A mostly nonpolar patch of β-sheet, edged by a helix and charged loops, posed the chemical problem: how could a binder cover the exposed hydrocarbon while accommodating the polar groups around it? The target was a cystatin domain-containing protein from Cyprinoidei, and the binder was a nanobody. All structures and all shifts in binding described here came from computation, and none was checked by experiment.

Target sequence: MTEVAGVCGVVAWTKVKPVTLEVIKICIEVRPQIEKMKEDNWKIYIPVVYSQIVKGMNYVVKVLVDEHGDGVCVHAMIKLPCNGGELSVTGIQFHKKFDDPLIHF

Starting nanobody, numbered sequentially rather than by an antibody scheme: AVQLQASGGGFVQPGGSLRLSCAASGFTGEVVFMGWFRQAPGKEREFVSAIILSLDSTYYADSVKGRFTISRDNSKNTVYLQMNSLRAEDTATYYCAAIGEDKSSPDRAGAYWGQGTQVTVSS

The two are predicted to dock like this:
Amino acid sequence: MTEVAGVCGVVAWTKVKPVTLEVIKICIEVRPQIEKMKEDNWKIYIPVVYSQIVKGMNYVVKVLVDEHGDGVCVHAMIKLPCNGGELSVTGIQFHKKFDDPLIHF
Amino acid sequence: AVQLQASGGGFVQPGGSLRLSCAASGFTGEVVFMGWFRQAPGKEREFVSAIILSLDSTYYADSVKGRFTISRDNSKNTVYLQMNSLRAEDTATYYCAAIGEDKSSPDRAGAYWGQGTQVTVSS
């Protein structure tokens, strides 16, 4: 794991891990963006696991939502600029299965 | 190997109560999520209730709020679903699900399904 001040884009993704309080807060902050992209509001929104680029620039997260059928999860890519700025959702995959692998995209 | 042992299903009259339990074993790290889904004949699987273990945050589908209570055993990775005021529409196979750290699948979420337990509510 390498840390260099002022450098973004270090390509190393962590193993998939259970969410921490910090990651849950990130998911809650971007929830309006994700729901706007879906054009719908979920009643169930439970972040469960994640992976991240070292230095916290990019995250991929699995969130359990109240969808019907097998696709009860969404996978979202979230960017946190290394020099500060606002969190943004850079991509989302809807209708993921509970046990689908969480892979960055 | 990760195992989820679900139990407590059975046959009960409307208005009755049942308590389901699910014990998780074999995770190599922290278990973060445990929850319950159900699937009735001819219907899609649906969310019932869950708990985020590290935060003690509980969640319920609208159809079960006020009737079902999820809880945990603080000393182990076991959750319970207390089901009160049961109705015919609660008849389903109930599945336990869990997510936790699993070194055998580092790219996966460590997500597992248990065996179903049948709940039948009928007069």

The starting design served as the incumbent, and the first candidate carried R108H/A111W in CDR3. Arg108 had grazed target Val16 and Asp99, while Ala111 lay against target Phe98 and Asp99. Predicted affinity decreased. His108 made no stable contact, and Trp111 met target Val48 and Phe98 in a shifted pose that cost binder Phe33 and Phe37 their contact with target Leu64. The indole may have displaced the binder, although neither substitution was tested alone.

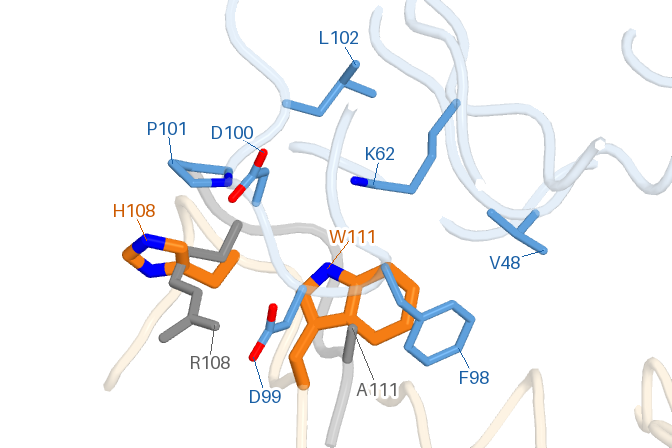
R108H/A111W near target Val48, Phe98 and Asp99, with old side chains gray, new ones orange and target residues blue. The close-ups each come from a single predicted structure, whose polar contacts are dashed; the description keeps to bonds found in a majority of the models.

G100F/D107L changed CDR3 residues that had only brushed the target, Gly100 at Pro18 and Asp107 at Pro101. This candidate ranked worse. Phe100 found no steady partner, Leu107 skimmed the surface around target Val16 and Leu102, and the salt bridge from binder Asp62 to target Lys43 disappeared. The added hydrocarbon apparently gained little burial.

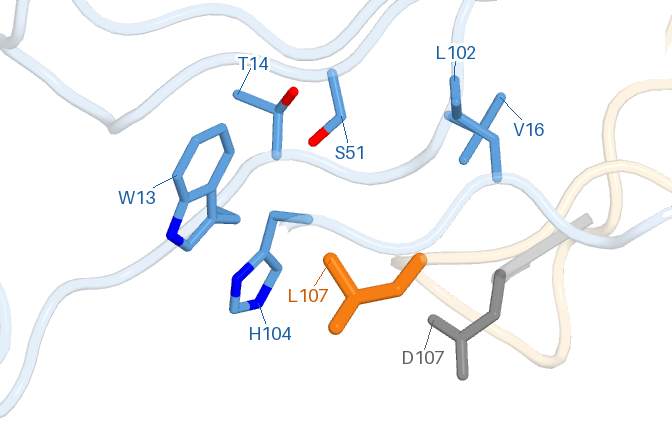
D107L near target Thr14, Val16 and Leu102.

P106S/A111W replaced CDR3 Pro106, lightly touching target Lys15, along with the alanine beside target Phe98 and Asp99. The pair was computed to be strongly unfavorable. The binder could not be placed reliably, leaving no contacts to interpret. Tryptophan at 111 had now appeared in two poorer candidates, but losing proline's rigidity could also have mattered.

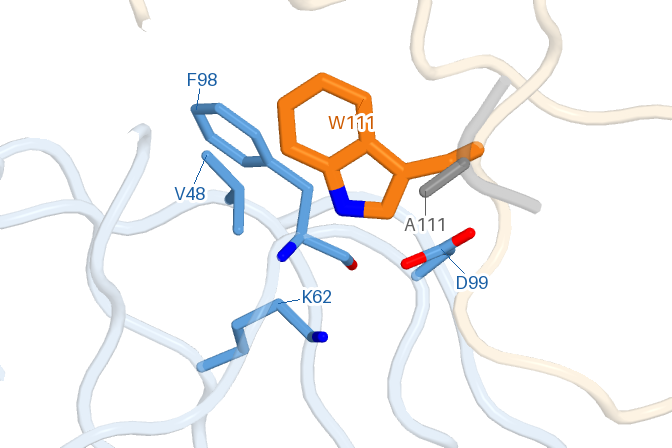
A111W with target Val48, Lys62, Phe98 and Asp99.

A50F enlarged a CDR2 residue that just reached target Ile46. It ranked below the incumbent. Phe50 settled against target Leu64 and Phe98, and binder Phe33 lost those same partners, suggesting that the new ring competed for surface already covered.

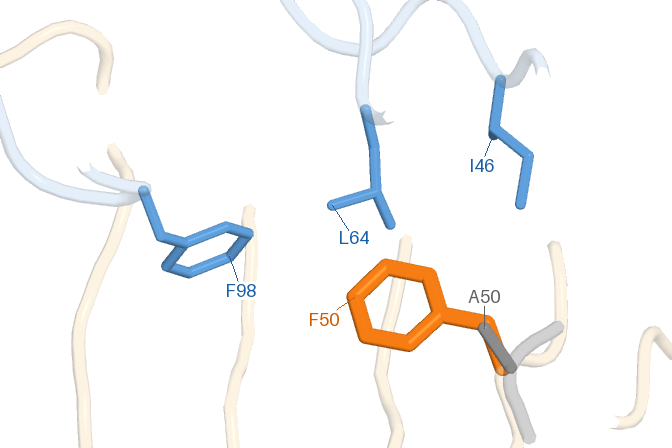
A50F with target Ile46, Leu64 and Phe98.

A111L put leucine where the CDR3 alanine met target Phe98 and Asp99. Predicted affinity was essentially unchanged, and the starting design stayed. Leu111 kept target Phe98 as the pose shifted. New nonpolar contacts elsewhere may have offset a lost hydrogen bond from binder Glu44 to the backbone of target Gly69.

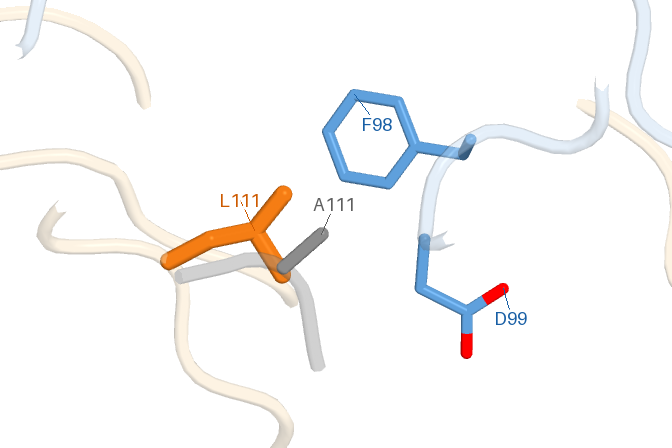
A111L beside target Phe98 and Asp99.

S54I/A98F altered CDR2 Ser54, which had no stable target contact, and CDR3 Ala98, which grazed target Phe98. Predicted affinity increased, and this candidate became the incumbent. Ile54 rested on target Thr20 and Leu21 at the start of the helix, while the binder's new Phe98 still only grazed its target namesake. Binder Arg45 also gained a backbone hydrogen bond with target Gly69. Burial of Ile54 was a plausible cause, but the substitutions were not separated.

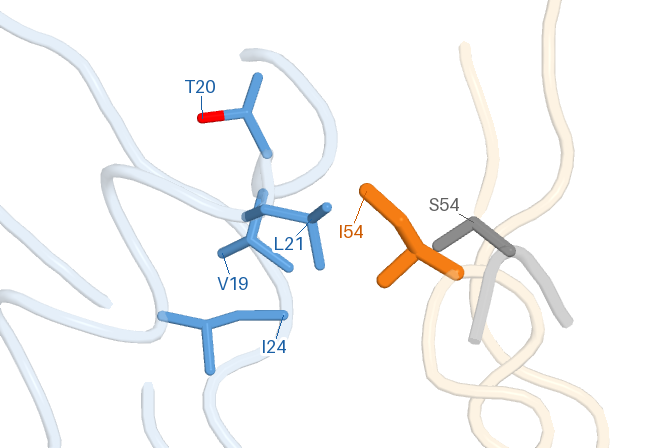
S54I with target Val19, Thr20, Leu21 and Ile24.

F33W expanded the CDR1 ring that spanned target Val48, Leu64 and Phe98. The candidate ranked far worse. Trp33 retained Val48 and Phe98 but lost Leu64, and binder Phe37 parted from target Val72. The indole's shape probably suited this cluster less well than a phenyl ring did.

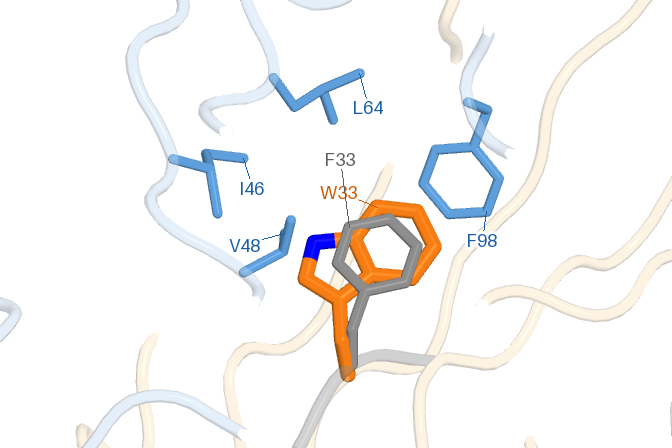
F33W among target Ile46, Val48, Leu64 and Phe98.

In CDR3, I99F replaced an isoleucine lying on target Val48 and Phe98. The substitution was computed to be unfavorable. Phe99 kept both partners and added target Val49 and Lys62, so the contacts alone did not explain the result.

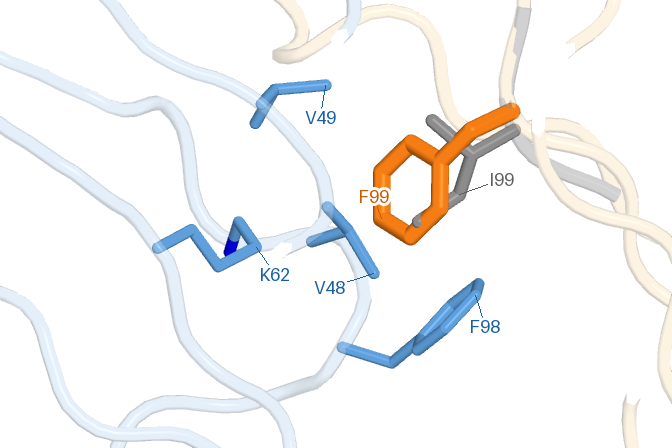
I99F with target Val48, Val49, Lys62 and Phe98.

G100R added a charged side chain at a CDR3 position with no steady target contact in the incumbent. Predicted affinity fell. Arg100 found no partner either. Together with the earlier candidate containing Phe100, this hinted that the loop benefited from glycine's conformational freedom.

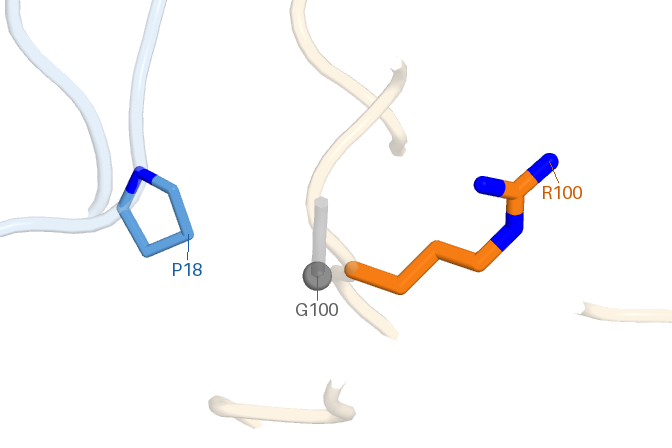
G100R near target Pro18.

V32I/F33I changed neighbors in CDR1: Val32 had touched target Pro18, and Phe33 target Val48, Leu64 and Phe98. A large decrease in predicted affinity followed. Ile32 stayed on Pro18, but Ile33 held only Val48. The pose moved, pulling binder Phe37 off target Leu64 and Val72 and bringing binder Glu44 near the like-charged target Asp70. Loss of the ring's reach seemed the likelier cause, though it was not isolated.

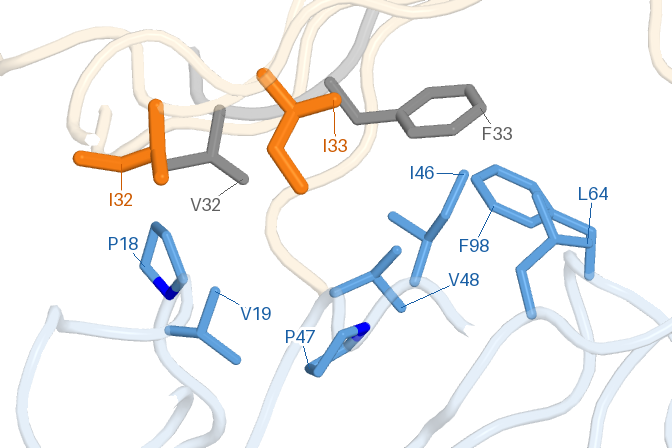
V32I/F33I with target Pro18, Val48, Leu64 and Phe98.

I54V trimmed a carbon from the CDR2 residue resting on target Thr20 and Leu21. It ranked about level with the incumbent, and Ile54 was retained. Val54 made only light contact with target Val19, Thr20, Leu21 and Ile24, suggesting that this edge tolerated a looser fit.

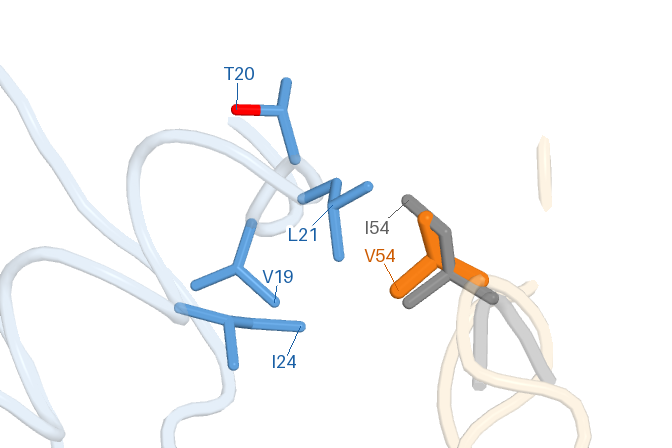
I54V beside target Val19, Thr20, Leu21 and Ile24.

A97F placed a ring at the base of CDR3, where alanine's methyl group met target Phe98. Predicted affinity decreased. Phe97 kept that contact, but binder Phe33 lost it and binder Phe37 left target Val72. Crowding may have outweighed a new salt bridge between binder Arg45 and target Asp99.

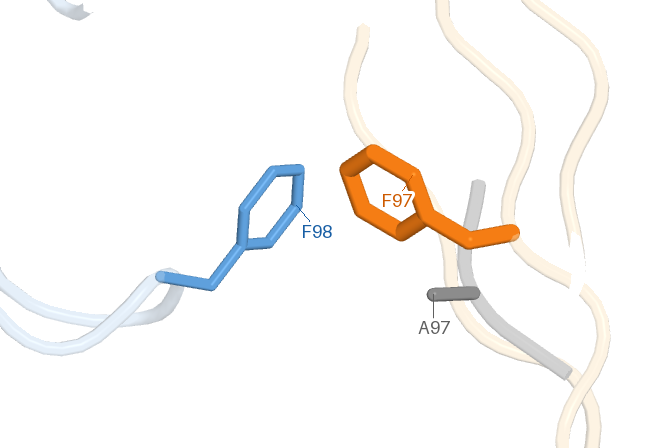
A97F beside target Phe98.

A97Y exchanged the same alanine, against target Phe98, for tyrosine. This too ranked worse. Tyr97 touched that ring in a shifted pose, while binder Phe33 lost target Leu64 and Phe98. Both aromatic replacements thus appeared to disturb their neighbors' packing.

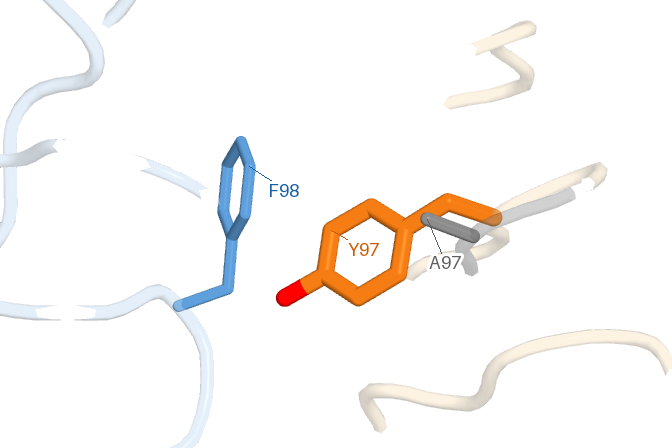
A97Y beside target Phe98.

I52L moved the branch point of a CDR2 side chain lying against target Ile46. The substitution was computed to be favorable and was carried forward. Leu52 had the same partner, and binder Glu44 lost its hydrogen bond to target Gly69. The contacts offered no clear explanation, although leucine may have fitted with less strain.

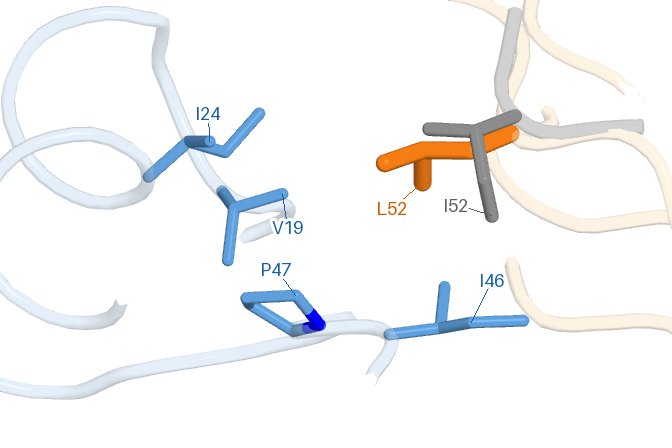
I52L with target Val19, Ile24, Ile46 and Pro47.

R108G removed a CDR3 side chain that had no stable target contact in the incumbent. The candidate ranked better and took its place. Gly108 only brushed target Lys15 and Val16, but binder Asp107 now formed a backbone-to-backbone hydrogen bond with Val16. Binder Phe37 also reached target Phe98, and binder Ile54 reached target Val19. Glycine's small size and flexibility probably let the loop approach the target strand.

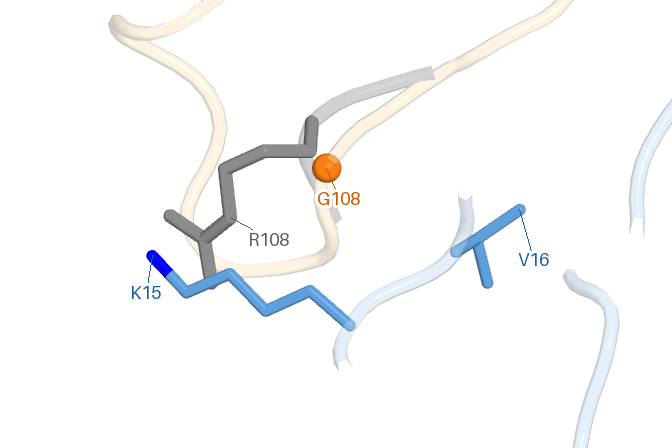
R108G near target Lys15 and Val16.

A97F/D107W replaced the CDR3 alanine on target Phe98 and the aspartate whose backbone bonded to target Val16. Predicted affinity dropped sharply. Trp107 preserved the bond and leaned on Val16, and Phe97 touched target Phe98, which binder Phe37 no longer reached. Crowding at position 97 fitted the earlier results, while the share due to Trp107 remained unknown.

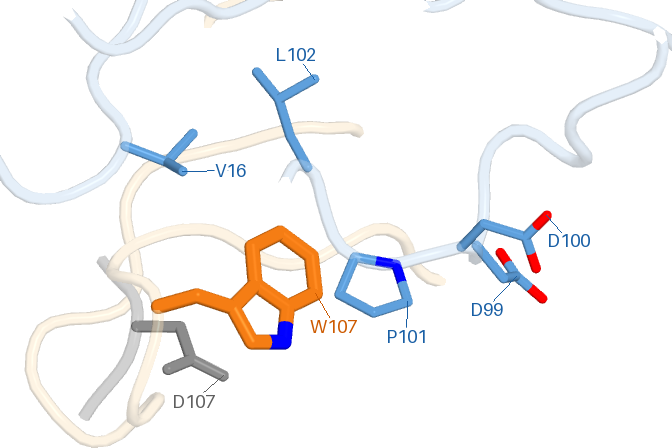
D107W near target Val16, Asp99, Pro101 and Leu102.

The best design overall carried I52L/S54I/A98F/R108G. It ranked far better than the start, and its interface was modelled with confidence.

Final sequence: AVQLQASGGGFVQPGGSLRLSCAASGFTGEVVFMGWFRQAPGKEREFVSAILLILDSTYYADSVKGRFTISRDNSKNTVYLQMNSLRAEDTATYYCAFIGEDKSSPDGAGAYWGQGTQVTVSS

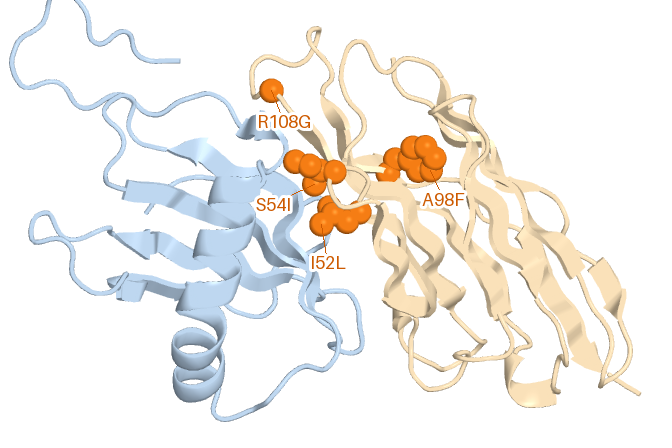
The final complex, with the target pale blue, the binder pale orange and side chains that differ from the start as orange spheres.

The predictions favored a closely fitted nonpolar cover over target Ile46, Val48, Leu64 and Phe98. At its center the binder did best with phenylalanine at 33, a small alanine at 97 and aliphatic residues at 52 and 99, supported by Phe37, Phe47, Tyr59 and Trp113. At the rim, isoleucine or valine at 54 suited the start of the target helix, and binder Asp62 paired with target Lys43. Glycine was preferred at 100 and 108, in a CDR3 whose Asp107 and Ala109 bonded through their backbones to target Val16. The predictions disfavored reshaping Phe33 or adding aromatic rings at 50, 97, 99 and possibly 111, where new contacts often came at the expense of existing ones.